The target is a cold-shock protein from Rhodococcus.

Target sequence: MRIADRRNFLHHREMTSRGVVRFWKREDGWGAIDCVQTPGGCWVHFSEVEIDGFRALDPGQEVDFEWQKPTGAVEGFAFVATQVRPVQAD

Starting nanobody, numbered sequentially like the target: QVQLQESGGGLVQPGGSLRLSCAASGSTSSISHTGWYRQDPGKGRELVALISRGGFTAYAGSVKGRFTISRDNAKNTVYLEMSSLKPEDTAVYYCNARVERDSYSSDEFWGQGTQVTVSS

All structures and binding outcomes here are computed, not measured.

The first variant is Phe56→His, in the binder's CDR2, where the phenyl ring rests against the target's Arg18, Val20 and Glu62. Predicted affinity declines sharply. The variant has no reliable docked structure, but a smaller, more polar ring is probably a poor substitute against valine and the nonpolar stems of two charged side chains.

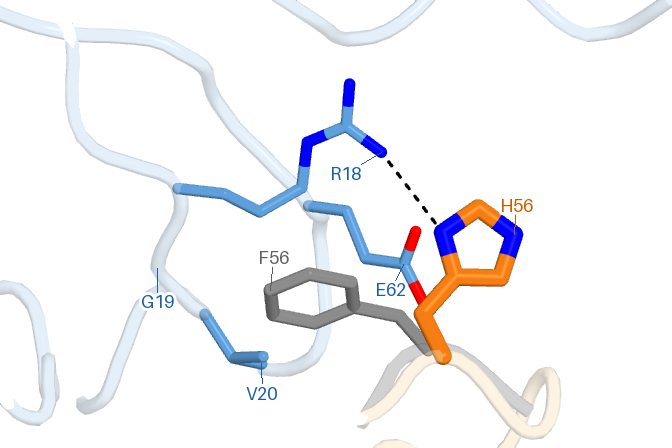
Phe56→His near target Arg18, Val20 and Glu62, with the old side chain gray, the new one orange and target residues blue. In every panel, a dashed line is a polar contact in that particular model; the text counts only contacts that most of the models share.

Arg98→Asp changes a CDR3 residue that forms a salt bridge with the target's Asp34 and lies against its Arg22, despite their like charges. This variant is predicted to lower affinity greatly, and its placement is uncertain. Aspartate might suit Arg22, but it likely turns the attraction to Asp34 into repulsion.

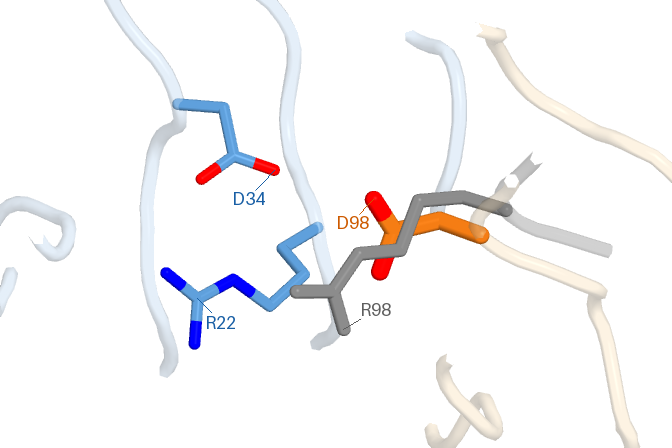
Arg98→Asp beside target Arg22 and Asp34.

Arg98→Gly removes the same side chain altogether. Relative to the current lead, still the starting design, the modelled interaction is much weaker, with no dependable binding mode. Glycine adds no negative charge, so losing arginine's salt bridge and packing seems harmful in itself.

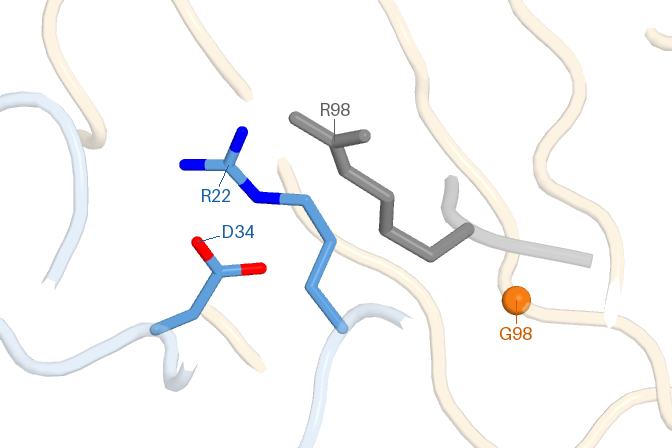
Arg98→Gly beside target Arg22 and Asp34.

Gly54→His adds a ring at a CDR2 position that only grazes the target's Glu62. Put simply, the binder is expected to stick about as tightly as before. Histidine brushes the target's Gly60 and Glu62, apparently fitting without adding much, and is not kept.

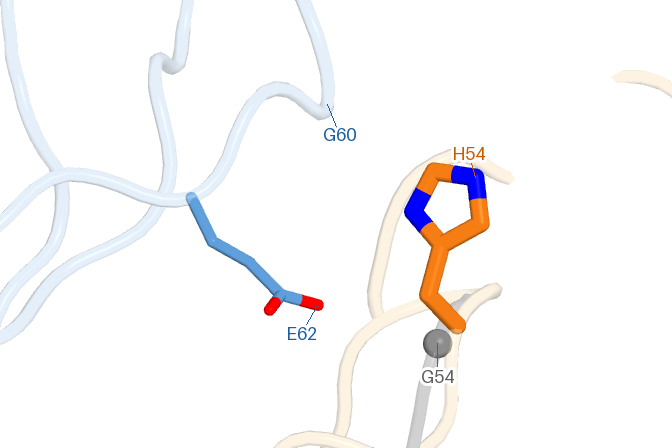
Gly54→His near target Gly60 and Glu62.

The next variant pairs Phe56→Ala with Tyr104→Thr, removing the ring on the target's Arg18, Val20 and Glu62 and a CDR3 ring that leans on its Glu27. Set against the current lead, its predicted affinity comes out far behind. No convincing complex emerges. Lost packing is a plausible cause, though the two effects cannot be separated.

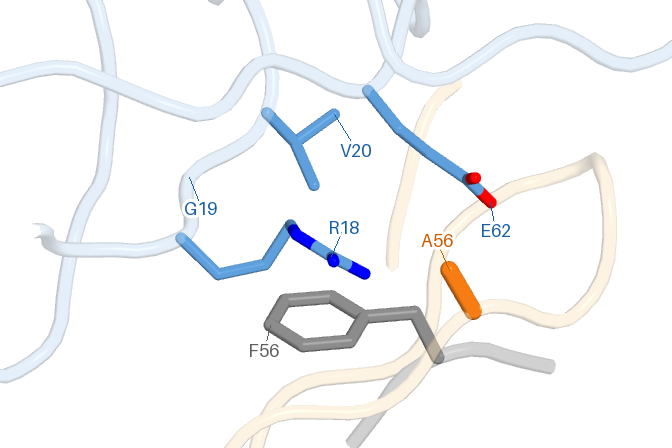
Phe56→Ala with target Arg18, Gly19, Val20 and Glu62.

Arg98→Leu puts a hydrophobic side chain in place of the salt bridge to the target's Asp34. It renders the binder less potent at binding in the prediction, and the docking is unsettled. The drop is smaller than with aspartate or glycine, so leucine may retain some packing while missing the charge.

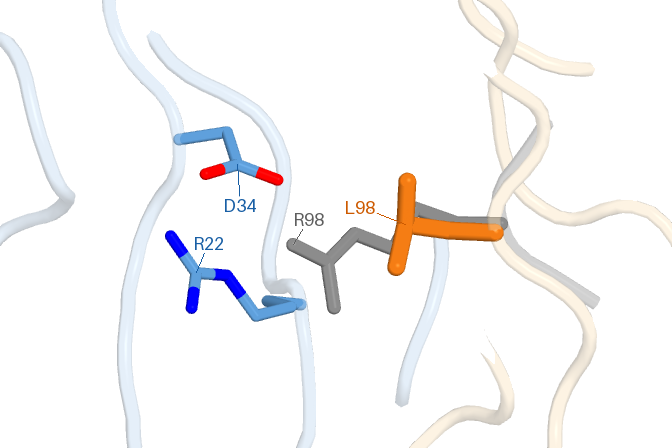
Arg98→Leu beside target Arg22 and Asp34.

Gly55→Phe and Tyr104→Phe come together, at a CDR2 glycine skimming the target's Glu62 and the tyrosine on its Glu27. For this variant, computed affinity declines. Phe104 still rests on Glu27, while Phe55 finds no consistent partner. The loop may miss glycine's flexibility, or the tyrosine hydroxyl may matter.

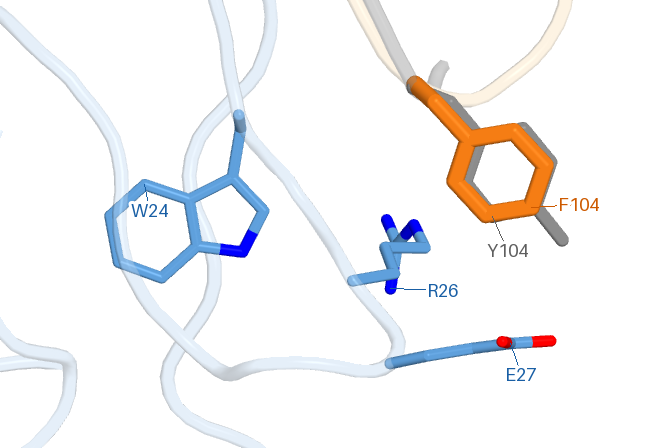
Tyr104→Phe near target Trp24, Arg26 and Glu27.

Gly54→Arg places a long, positive side chain where glycine scarcely meets the target's Glu62. The replacement is predicted to enhance affinity, and the variant becomes the current lead. Arg54 packs against Ala89, near the target's C-terminus. Its reach, and perhaps its charge near Glu62, may supply what histidine did not.

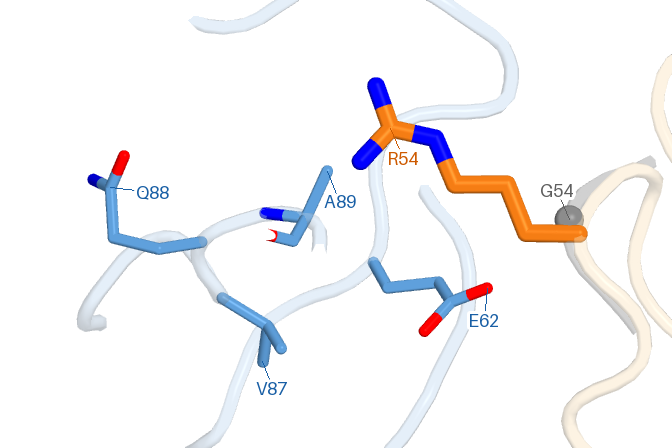
Gly54→Arg with target Glu62, Val87, Gln88 and Ala89.

Glu100→Val and Tyr104→Ser both alter CDR3. In the current lead, Glu100 only brushes the target's Pro59, and Tyr104 lightly touches its Phe23, Trp24 and Lys25. Together the replacements make the modelled interaction stronger, and both join Arg54 in the current lead. Val100 packs on Pro59, a natural nonpolar pairing, while Ser104 hydrogen-bonds to Trp24's backbone, including through its own backbone. A small residue may let the loop settle closer, but either replacement could account for the gain.

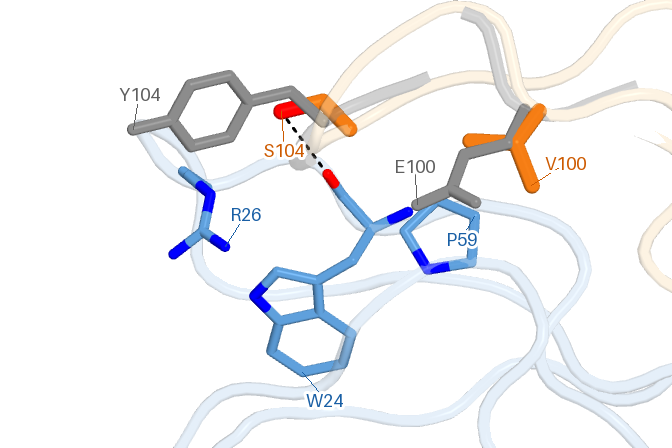
Tyr104→Ser and Glu100→Val with target Trp24, Arg26 and Pro59.

Phe56→Arg with Arg98→Asn changes the ring now lying on the target's Arg18 and Glu62, along with the partner of its Asp34. The binder is expected to stick far less tightly, and it has no clear docked position. Arg56 could be repelled by Arg18, and neutral Asn98 cannot form a salt bridge, so both are suspects.

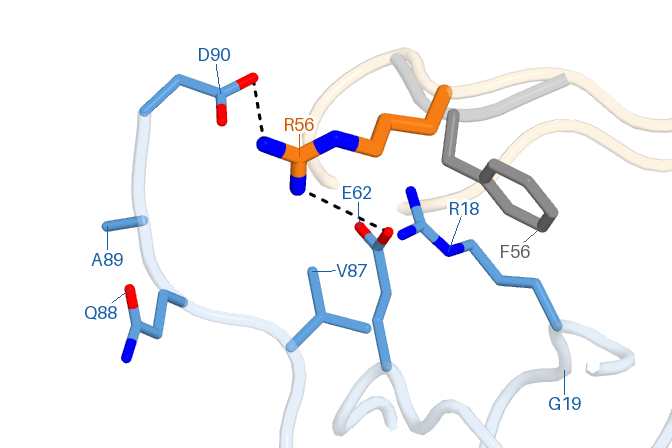
Phe56→Arg with target residues including Arg18, Gly19 and Glu62.

In the next variant, Ser32→Leu enlarges a CDR1 residue grazing the target's Gly60, and Ser106→Arg replaces a CDR3 residue that hydrogen-bonds to the backbone of its Arg22. Predicted affinity comes out well behind the current lead's, with no trustworthy arrangement of the complex. Leucine may crowd the surface, or arginine may forfeit the hydrogen bond while bringing like charges together.

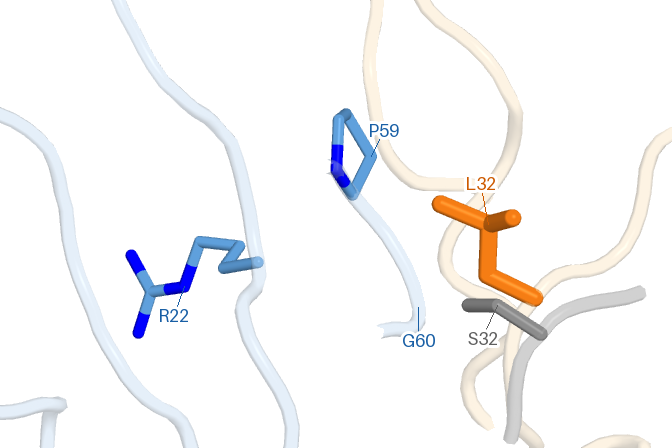
Ser32→Leu near target Arg22, Pro59 and Gly60.

His33→Leu replaces a CDR1 residue that sits against the target's Val20 and Asp34 and hydrogen-bonds to the latter. This renders the binder a far less potent partner in the calculation, and its placement is doubtful. Leucine could suit valine, but probably leaves Asp34's carboxylate beside a side chain that cannot hydrogen-bond.

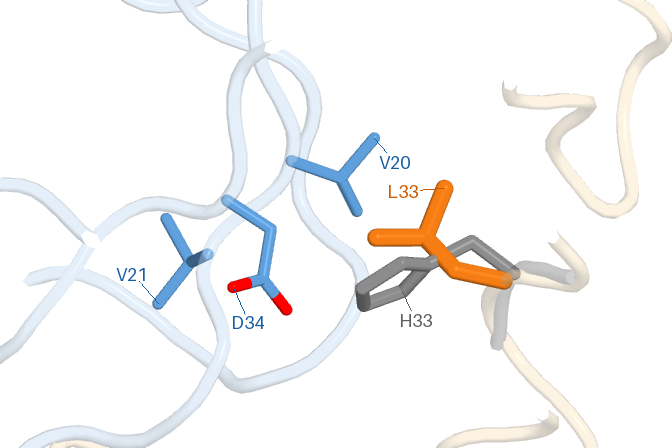
His33→Leu, laid onto the earlier design's pose, with target Val20, Val21 and Asp34.

Ser32→Ile puts a branched side chain at the light contact with the target's Gly60. For this variant, predicted affinity declines. Ile32 packs on Gly60 and the binder's Arg54 gains Glu62, but Phe56 loses Glu62 and Val100 loses Pro59. The added bulk seems to shift the binder away from existing contacts.

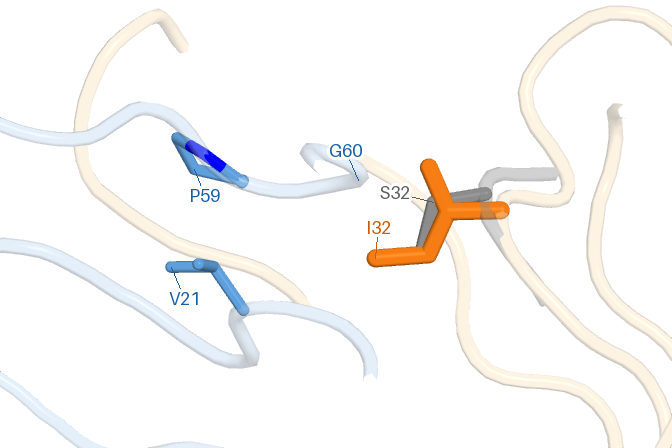
Ser32→Ile near target Val21, Pro59 and Gly60.

Ser32→Tyr brings an aromatic ring to the same spot by the target's Gly60. It is computed to lower affinity greatly, leaving no reliable docked structure. Together with the isoleucine result, this suggests there is little spare room here.

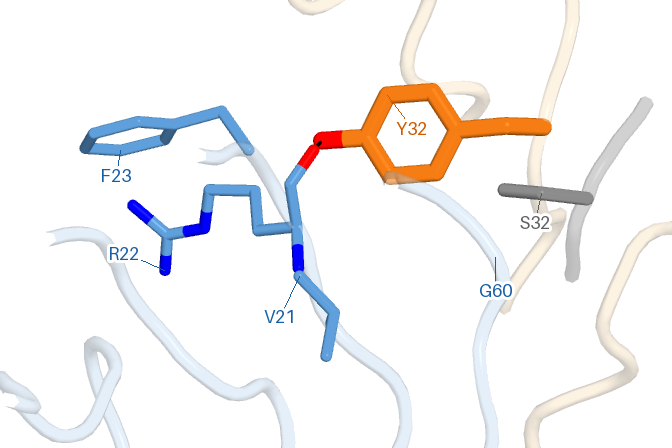
Ser32→Tyr near target Val21, Arg22, Phe23 and Gly60.

Leu50→Pro and Ser103→Thr alter two light contacts: Leu50, in CDR2, with the target's Val20, Asp34 and Val36, and Ser103, in CDR3, with its Trp24, Arg26, Asp58 and Pro59. Relative to the current lead, the predicted interaction is much weaker and its geometry uncertain. Proline may distort the binder's strand, though threonine's extra methyl could also contribute.

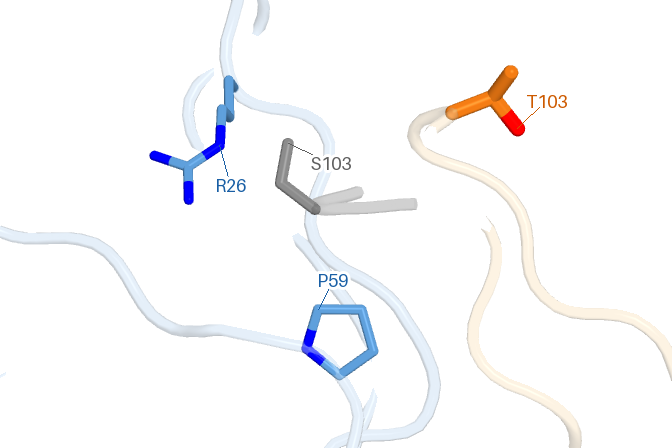
Ser103→Thr, laid onto the earlier design's pose, with target Arg26 and Pro59.

Phe56→Trp enlarges the ring on the target's Arg18 and Glu62. Put simply, the binder is predicted to hold on less tightly. Tryptophan keeps both partners and adds Gly19 and Val20, so the contacts alone do not explain the loss.

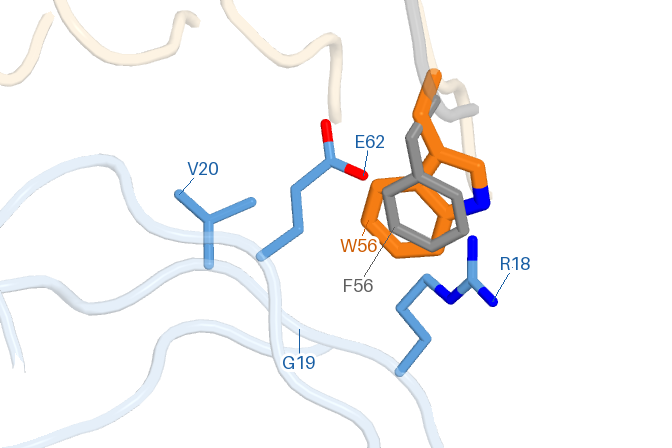
Phe56→Trp with target Arg18, Gly19, Val20 and Glu62.

Ala58→Gly removes a CDR2 methyl group that rests on the target's Val36. Against the current lead, computed affinity comes out ahead, and the replacement is kept. Gly58 only skims Val36, while the target's Glu62 now packs with the binder's Arg54 instead of Phe56. The extra room or flexibility may allow a better overall fit.

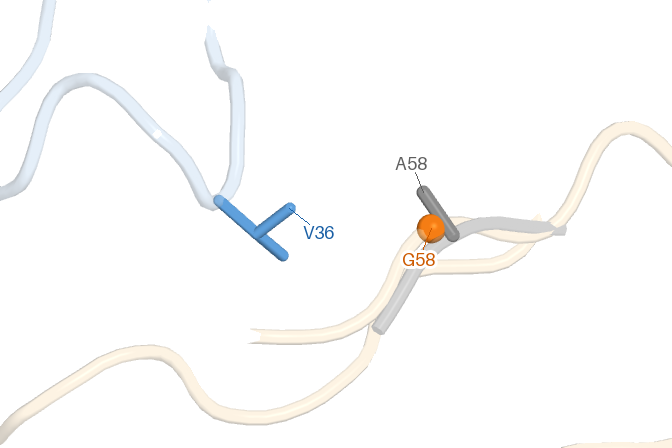
Ala58→Gly beside target Val36.

The best design carries Gly54→Arg, Ala58→Gly, Glu100→Val and Tyr104→Ser. It is predicted to bind far better than the starting nanobody, and its interface is modelled with confidence.

Final sequence: QVQLQESGGGLVQPGGSLRLSCAASGSTSSISHTGWYRQDPGKGRELVALISRRGFTGYAGSVKGRFTISRDNAKNTVYLEMSSLKPEDTAVYYCNARVVRDSSSSDEFWGQGTQVTVSS

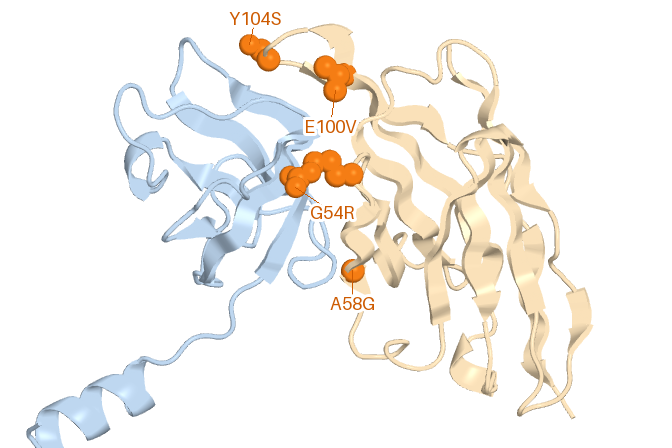
The final complex, with the target pale blue, the binder pale orange and side chains that differ from the start as orange spheres.

The predictions favor a binder that meets the target's Asp34 with a salt bridge from Arg98 and a hydrogen bond from His33, even though this puts Arg98 beside the target's Arg22. Along the target's strands, they prefer phenylalanine at binder position 56 against Arg18, over either histidine or tryptophan. The best design also has Ser52 hydrogen-bonding to the target's Glu62, and Leu47 and Leu50 resting on its Val36 and Asp34.

At the edges, they favor a long, positive side chain at binder position 54, which packs on the target's Glu62 and hydrogen-bonds to Gln88's backbone, and glycine at 58. In CDR3, the preferred combination is nonpolar Val100 on the target's Pro59, with small, polar Ser104 and Ser106 bonding to the backbone of its Trp24 and Arg22, although none of these is tested alone. They disfavor bulk at binder position 32, replacements that give up the polar bonds to Asp34, and possibly proline at 50.